Researcher: The target is an archaeal SWIM-type domain-containing protein: MVESTQKLDEVVELIKLKQKLDAKELESYRKIFGERLDKAIESVKKKRVKKYVFKPSGIVRWIVVGKHKEHIILPEIRFCTCEDSFRQMLDGKRPLCYHLIAQKIAEAIGKYEVIEEKDEMYRFLSIDW

The starting design is a helical minibinder of 82 residues: MPKEVREELEDLIESLYIFVEFLLKPLKNPGPEFRKARAVDDFKLIWRDMKRRFIKRGPGFREAWEELEKTFEKLLEELKKQ

Backbone model:
């Protein structure tokens, strides 16, 4: 059984090299990730991926803007605050939602908004997260 | 504890354990003290989010989480030593 982390790394590396997927590649990876891949690519195209950098601590928080709220991403551990990820965890699965895929793609091709803030603003901004 | 609640909690704990394992992995720079502070902040975010959403599933879920918190208090104290 091929781990979804392996396939995610493959598609992200391909996008990094080619800057997009052709139709055959997209169809092939869609069989693995489903509509999550399309939603992730769209999210990156619409610049819904944000990287907050807090100073002077250096804390980084990745955000993906969804339909109803912004979702916090901790990419190193594959954590996202969205409902799809929570349901996957309740099912005993390691979560992989379209927000996590979008963050990986956005970082790989450099297509995300960088927002610098002061550390004292973190607690106010995180209320909505 | 109802069987459904226990099974969902056990699966969520497995996810939490995996997250903690990754948070505690050594990475090159920054140093250990800075790293521990970042891991604690990340853990607090994860814990708050998972708790909030788990207990909203109903009264039995809240009771199950409260029992987890009693057990987890000792583990949290040990994590602070790292």
């Amino acid at each position: 059984m091929v781990e979804s982390t392996q396939k995610l790394d493959e598609v992200v590396e391909l996008i990094k090299l080619k800057q997009k997927l052709d139709a055959k590649e997209l169809e092939s990876y869609r069989k693995i990730f489903g509509e999550r891949l399309d939603k992730a690519i769209e999210s990156v195209k619409k610049k819904r991926v944000k990287k907050y950098v807090f100073k002077p601590s250096g804390i980084v928080r990745w955000i993906v803007v969804g339909k109803h709220k912004e979702h916090i991403i901790l990419p190193e551990i594959r954590f996202c605050t969205c409902e799809d990820s929570f349901r996957q965890m309740l099912d005993g699965k390691r979560p992989l939602c379209y927000h996590l895929i979008a963050q990986k793609i956005a970082e790989a091709i450099g297509k995300y908004e960088v927002i610098e803030e002061k550390d004292e603003m973190y607690r106010f901004l995180s209320i909505d997260w | 504890m109802p069987k459904e609640v226990r099974e969902e909690l056990e699966d969520l704990i497995e996810s939490l354990y995996i997250f903690v394992e990754f948070l505690l992995k050594p990475l090159k720079n920054p140093g250990p003290e800075f790293r521990k502070a970042r891991a604690v902040d990340d853990f607090k975010l994860i814990w708050r989010d998972m708790k909030r959403r788990f207990i909203k599933r109903g009264p039995g879920f809240r009771e199950a989480w409260e029992e987890l918190e009693k057990t987890f208090e000792k583990l949290l104290e040990e994590l602070k030593k790292q």

What is the site like?

Modeller: The binder's first two helices cover a hydrophobic patch formed by target Leu74, Ile77, Phe79, Phe86, Met89 and Leu90, with Arg61 and Thr81 at its edge. Every structure and outcome here is computed rather than measured, so real binding may differ.

Researcher: Step 1 is D11E+S15R+F54Y. Binder Asp11 touches target Gly92, Ser15 touches Met89, and Phe54 rests on Leu90. What happens?

Modeller: Predicted binding is far weaker, with no reliable pose. Added charge or a hydroxyl may suit the nonpolar Met89 and Leu90 poorly.

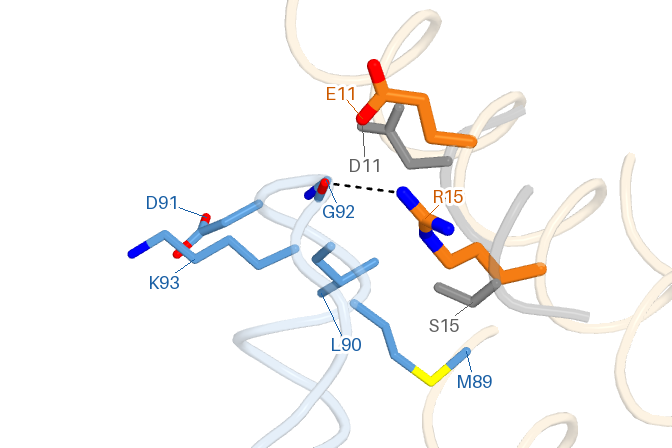
S15R and D11E near target Met89, Leu90 and Gly92, with old side chains gray, new ones orange and target residues blue. Throughout, dashed lines are the polar contacts of just the one model drawn; only those that persist from model to model count as bonds in the text.

Researcher: Step 2 is F22Y+L23I+R48H. Binder Phe22 meets target Ile77 and Arg94, Leu23 also meets Ile77, and Arg48 grazes Ser126.

Modeller: This is predicted to be strongly deleterious, and the binder's placement becomes uncertain. Altered packing around target Ile77 is one possible cause.

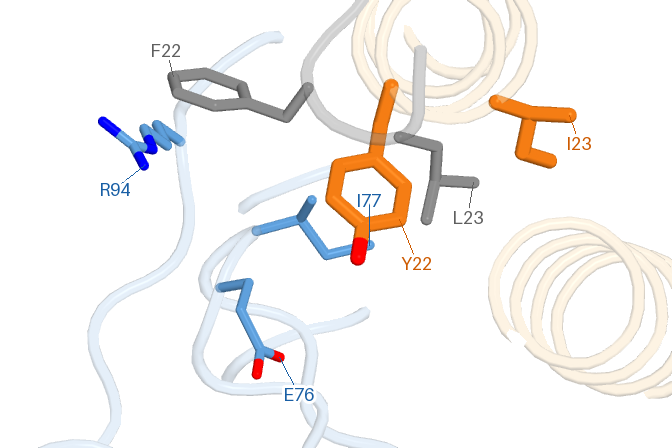
F22Y and L23I beside target Glu76, Ile77 and Arg94.

Researcher: What about step 3, L45V+I46V+R53N? Binder Leu45 contacts target Arg61, Ile72 and Phe79; Ile46 contacts Leu74, Ile77 and Phe79. Arg53 lies against Phe86 and hydrogen-bonds to the backbone of Thr81 and Cys82.

Modeller: Predicted binding weakens sharply, and no clear pose emerges. Each side chain gets shorter and may no longer reach its partners.

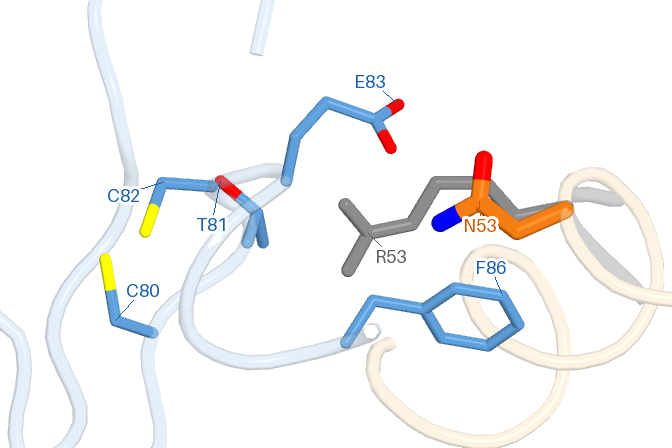
R53N overlaid on the earlier pose, near target Thr81, Cys82 and Phe86.

Researcher: Step 4 is D11N+D42H+F54R. Binder Asp11 sits by target Gly92 and Phe54 by Leu90, while Asp42 touches Leu74 and forms a salt bridge with Arg61.

Modeller: The set is predicted to be highly deleterious, without a dependable pose. Histidine cannot supply the negative charge for that bridge, and arginine is a poor partner for leucine; either could matter.

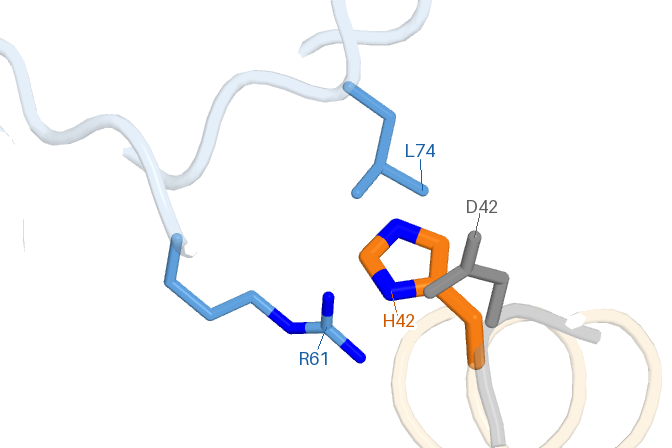
D42H overlaid on the earlier pose, with target Arg61 and Leu74.

Researcher: In step 5, F22Y+R48L+R57I, the binder residues being replaced are Phe22 on target Ile77 and Arg94, Arg48 skimming Ser126, and Arg57 on Leu90.

Modeller: Predicted binding is much weaker, and the complex is unresolved. F22Y is shared with step 2, which makes it a suspect, though it never appears alone.

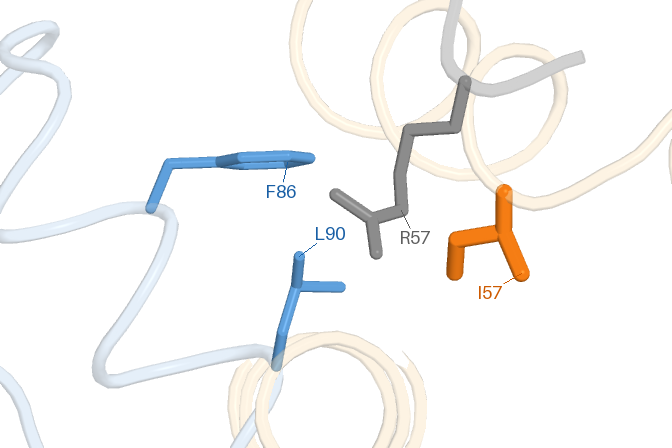
R57I overlaid on the earlier pose, by target Phe86 and Leu90.

Researcher: Step 6 pairs L45V+M50D. Binder Leu45 lies against target Arg61, Ile72 and Phe79, and Met50 just brushes Phe86 and Met89.

Modeller: The pair is predicted to be severely deleterious and gives no trustworthy pose. Aspartate near that hydrophobic surface probably pays for shedding its water, and valine shortens the binder's reach.

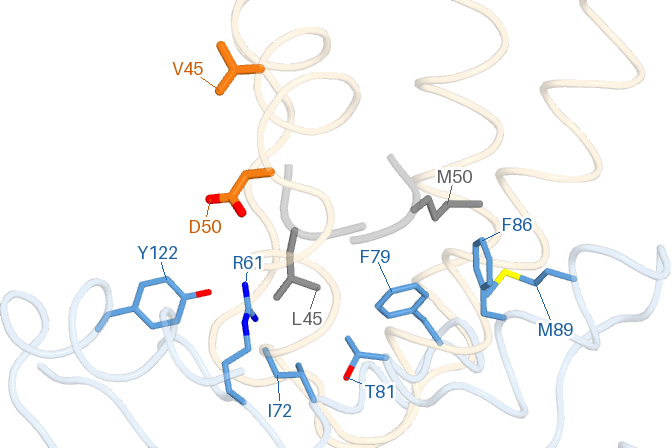
L45V and M50D overlaid on the earlier pose, near target Arg61, Ile72, Phe79, Phe86 and Met89.

Researcher: And step 7, L23N+M50L? Binder Leu23 touches target Ile77, and Met50 is at the fringe of Phe86 and Met89.

Modeller: Predicted binding falls steeply, with no settled placement. Asparagine removes a hydrophobic contact, and branched leucine may fit less readily than flexible methionine. The running best is still the starting design.

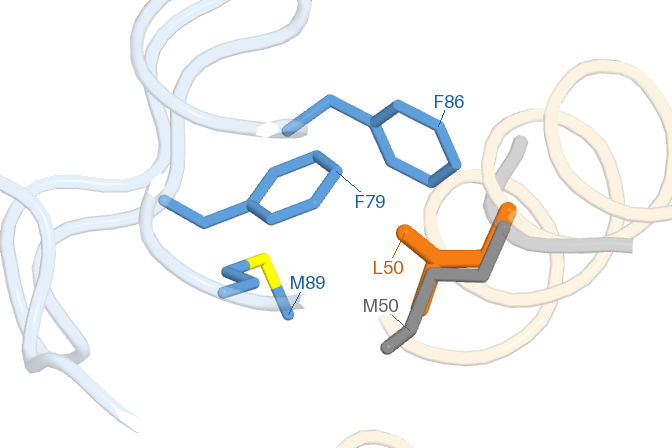
M50L near target Phe79, Phe86 and Met89.

Researcher: Step 8 is S15Q+R53K. Binder Ser15 touches target Met89; Arg53 bonds to the Thr81 and Cys82 backbone and leans on Phe86.

Modeller: Predicted binding is stronger, and both substitutions enter the running best. Gln15 stays on target Met89, while Lys53 keeps the Thr81 bond and the Phe86 contact. Binder Glu8 now reaches target Leu90, and Phe54 reaches Phe86. Fuller coverage of that target helix may explain the gain.

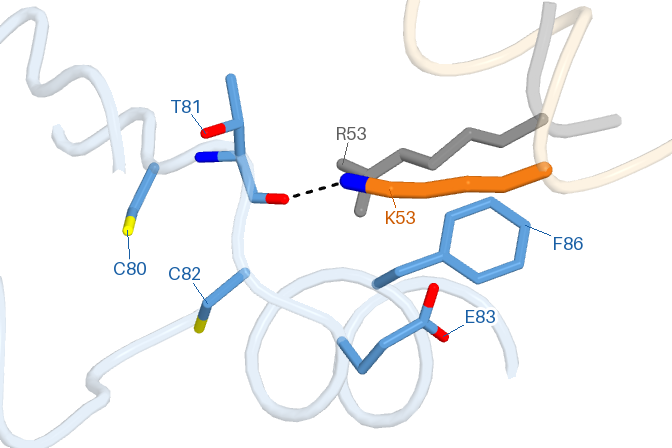
R53K beside target Thr81, Cys82 and Phe86.

Researcher: Step 9 is D11H+R38F+D49M. Binder Asp11 touches target Gly92, Arg38 is near the like-charged Arg61, and Asp49 contacts Phe79 and Thr81.

Modeller: This is predicted to be neutral, so it is not kept. His11 hydrogen-bonds to the target backbone at Leu90 and Gly92, Met49 keeps the old partners, and Phe38 meets the target's Phe54, Ile59, Asp119 and Tyr122. The pose shifts, however, taking binder Phe19 off target Met89 and Leu23 off Ile77, which may cancel the gains.

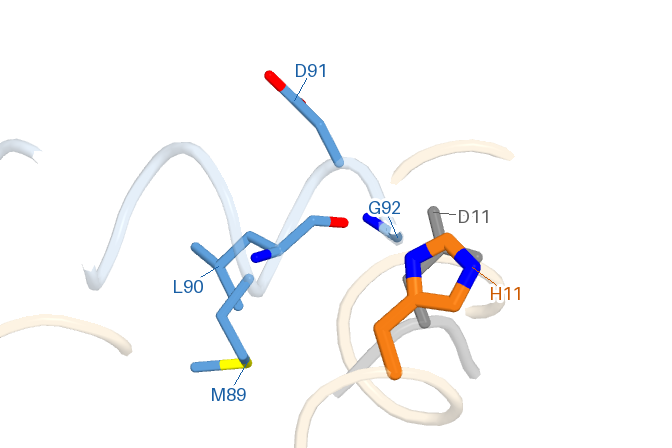
D11H near target Leu90, Asp91 and Gly92.

Researcher: How does step 10, F22P+R38E, fare? Binder Phe22 covers target Ile77 and Arg94, and Arg38 is close to Arg61.

Modeller: Predicted binding is about the same, and the running best stands. Pro22 still touches target Ile77, and Glu38 meets Ile59. Proline usually strains a helix, so the tolerance is notable: an aromatic ring at 22 seems dispensable in this combination.

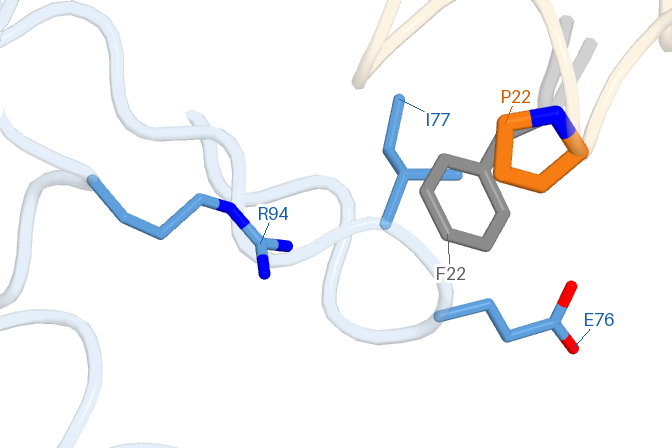
F22P beside target Glu76, Ile77 and Arg94.

Researcher: Step 11 is I46N+R57L. Binder Ile46 sits on target Leu74 and Phe79, and Arg57 on Leu90.

Modeller: It is predicted to be strongly deleterious, leaving no credible pose. A polar amide in the middle of the hydrophobic patch is a plausible cause, although R57L may contribute.

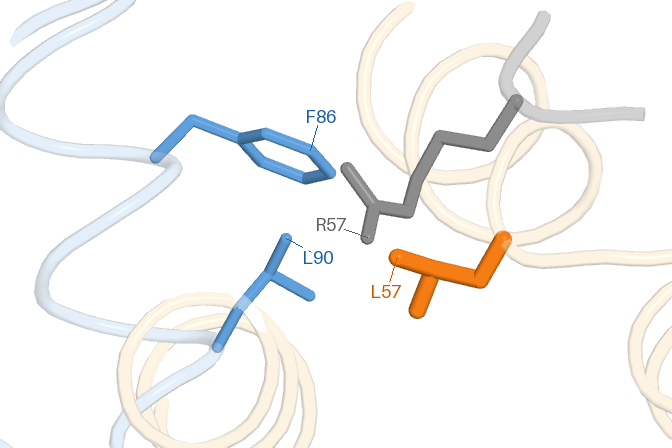
R57L overlaid on the earlier pose, by target Phe86 and Leu90.

Researcher: Step 12 is D11N+F19Y. Binder Asp11 touches target Gly92, and Phe19 spans Ile77, Phe79 and Met89.

Modeller: The pair is predicted to be beneficial and joins the running best. Asn11 hydrogen-bonds to the backbone of target Leu90. Tyr19 keeps the ring's packing and adds a bond to the Arg78 backbone. Both offer hydrogen-bond donors that the old side chains lacked, which may be why they help. D11N alone therefore seems unlikely to explain step 4.

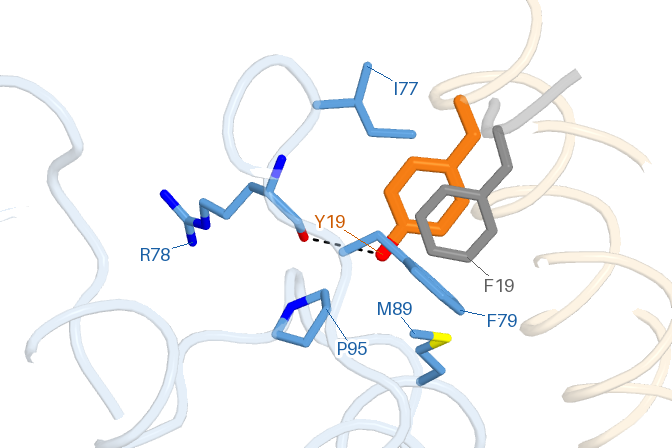
F19Y among target Ile77, Arg78, Phe79 and Met89.

Researcher: In step 13, L12M+I46L, binder Leu12 starts on target Phe86, Met89 and Leu90, and Ile46 on Leu74 and Phe79.

Modeller: Predicted binding is far weaker. The pose shifts, Met12 loses target Met89, and Leu46 loses Leu74; Tyr19 also gives up its Arg78 bond. Both substitutions stay hydrophobic, suggesting that shape matters too.

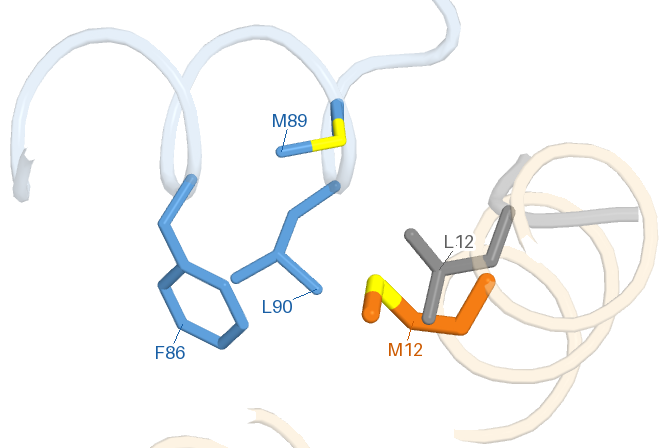
L12M beside target Phe86, Met89 and Leu90.

Researcher: Step 14 is N11V+Y19F+F54Q. Binder Asn11 bonds to the backbone of target Leu90 and Tyr19 to that of Arg78, while Phe54 covers Phe86 and Leu90.

Modeller: This is predicted to be highly deleterious, with no convincing pose. It removes both polar groups and an aromatic contact. Phe19 gives a pose in earlier designs, so the other substitutions are likelier causes.

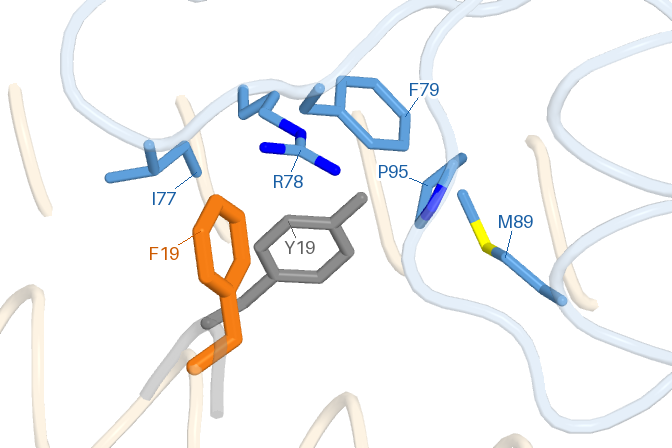
Y19F overlaid on the earlier pose, near target Ile77, Arg78, Phe79 and Met89.

Researcher: What of step 15, L12A+L45H? Binder Leu12 contacts target Phe86, Met89 and Leu90; Leu45 contacts Arg61, Ile72 and Leu74.

Modeller: Predicted binding is weaker. In a shifted pose, Ala12 retains only target Met89, and His45 meets Ile127 instead of the old partners. Reduced hydrophobic packing probably accounts for the decline.

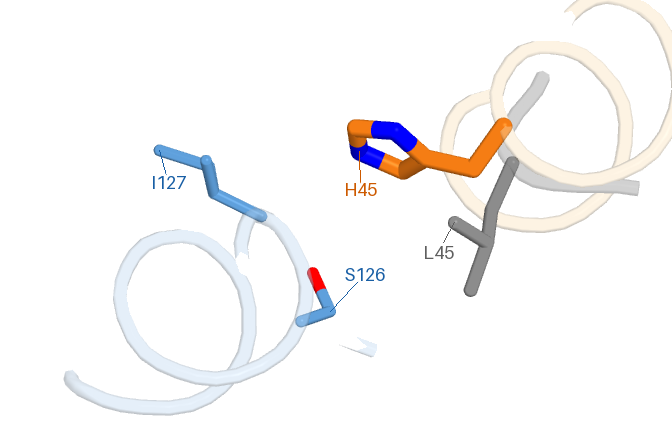
L45H near target Ser126 and Ile127, with the old binder overlaid on the new pose.

Researcher: Step 16 is D49T+K53L+R57F. Binder Asp49 touches target Phe79 and Thr81, Lys53 bonds to the Thr81 backbone and touches Phe86, and Arg57 lies on Phe86 and Leu90.

Modeller: Predicted binding drops greatly, and the binder adopts a different pose. Thr49 keeps the same partners, but Leu53 and Phe57 both lie against target Glu83 and Phe86, with Phe57 also on Arg87. Leucine cannot make the Thr81 bond, and nonpolar groups may suit this charged edge poorly.

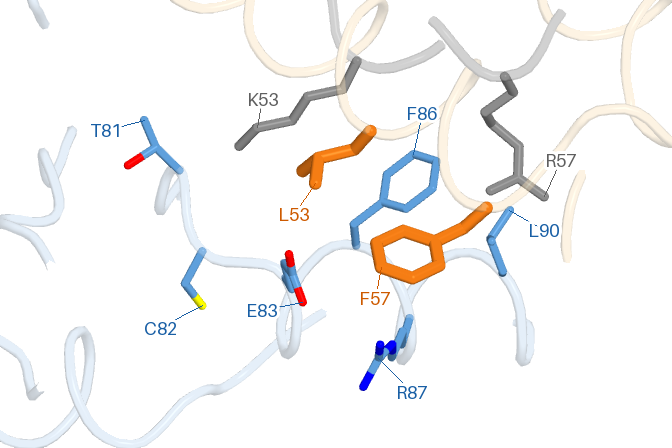
K53L and R57F near target Thr81, Glu83, Phe86 and Arg87.

Researcher: Step 17 is Q15N+R38N. Binder Gln15 rests on target Met89, and Arg38 hardly reaches Glu76.

Modeller: The predicted effect is neutral, and neither is carried forward. Asn15 keeps target Met89 and bonds to Arg94 and the Lys93 backbone, while Asn38 grazes Ile59. Binder Leu12 loses target Leu90 and Tyr19 its Arg78 bond, perhaps offsetting the new bonds.

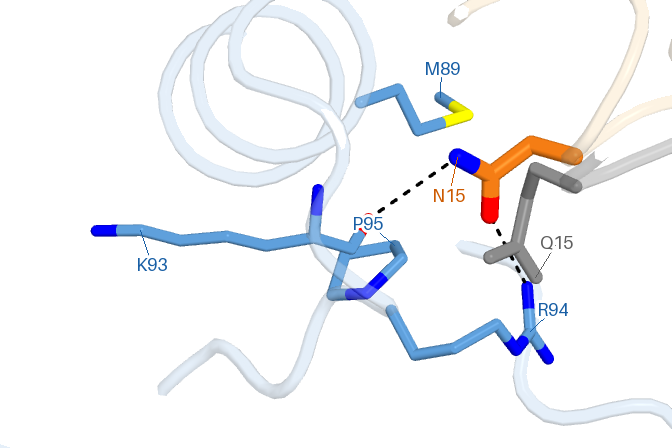
Q15N beside target Met89, Lys93 and Arg94.

Researcher: Step 18 is E8H+P32T+L79I. Binder Glu8 touches target Leu90, while the binder's Pro32, in a loop, and Leu79, in the third helix, make no lasting contact.

Modeller: Together they are predicted to be beneficial, and all enter the running best. His8 stays on target Leu90; the other two remain off the interface. The pose shifts, bringing binder Ile18 onto target Ile77, and Tyr19 and Phe22 onto Leu74. Tyr19 loses Ile77, Met89 and its Arg78 bond. Removing a negative charge near target Asp91 might help, but the contacts do not clearly explain the gain.

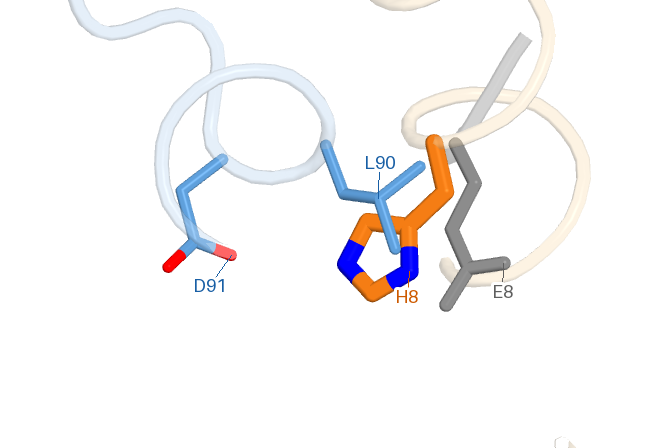
E8H near target Leu90 and Asp91.

Researcher: Step 19 is I18Q+D42G. Binder Ile18 touches target Ile77, and Asp42 forms a salt bridge with Arg61 and a hydrogen bond with Tyr122.

Modeller: Predicted binding is much weaker. The pose shifts, Gln18 makes no stable contact, and Gly42 merely grazes target Arg61 and Leu74. Losing both a polar anchor and hydrophobic packing is the likely cause, and glycine may also loosen the helix.

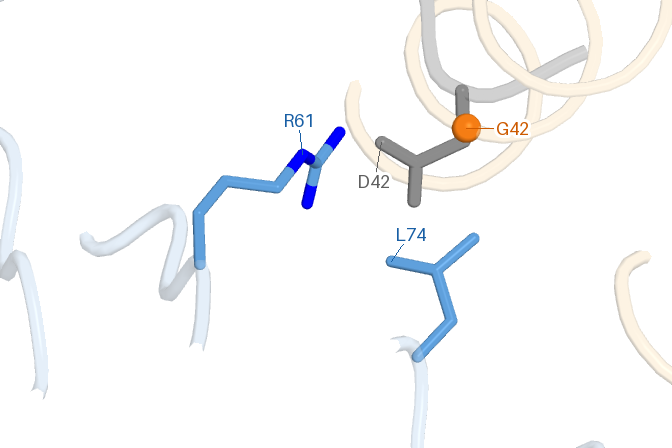
D42G near target Arg61 and Leu74, with the old binder overlaid on the new pose.

Researcher: Which design is best overall?

Modeller: The one from step 18, carrying E8H+D11N+S15Q+F19Y+P32T+R53K+L79I. Its predicted binding is far stronger than the starting design's, and its interface is modelled with confidence: MPKEVREHLENLIEQLYIYVEFLLKPLKNPGTEFRKARAVDDFKLIWRDMKRKFIKRGPGFREAWEELEKTFEKLLEEIKKQ

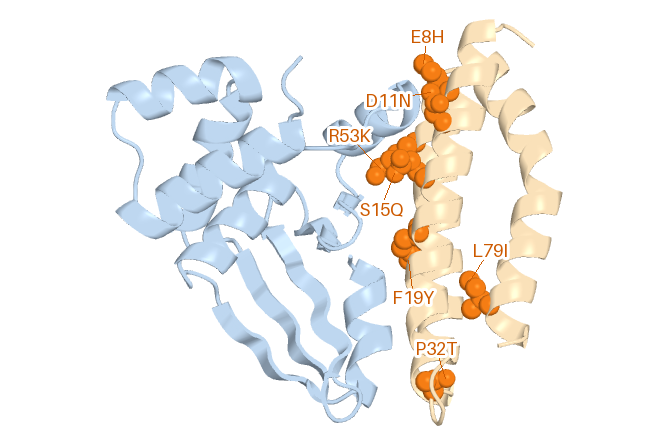
The final complex, with the target pale blue, the binder pale orange and side chains that differ from the start as orange spheres.

Researcher: So what does this target want from a binder?

Modeller: The predictions favor well-fitted hydrophobic side chains across the central patch. Binder Leu12 and Phe54 cover target Phe86 and Leu90, Ile46 and Met50 meet Phe79, and Ile18, Tyr19 and Phe22 cover Leu74 and Ile77 between them.

Around the rim, they favor polar partners: an acid at binder position 42 for target Arg61 and Tyr122, a long basic side chain at 53 for the Thr81 backbone, and a donor such as asparagine at 11 for the Leu90 backbone. Binder Asp41 also pairs with target Arg123, and Arg35 bonds to the Ser57 backbone. An uncharged amide suits position 15, and position 38 tolerates varied chemistry.

They disfavor shrinking, reshaping or adding polarity at binder positions 12, 45, 46, 50 and 54, removing the acid at 42, and putting hydrophobic residues at 53 or 57. Since the substitutions all come in groups, these preferences are inferences from combinations, and no single position is tested alone.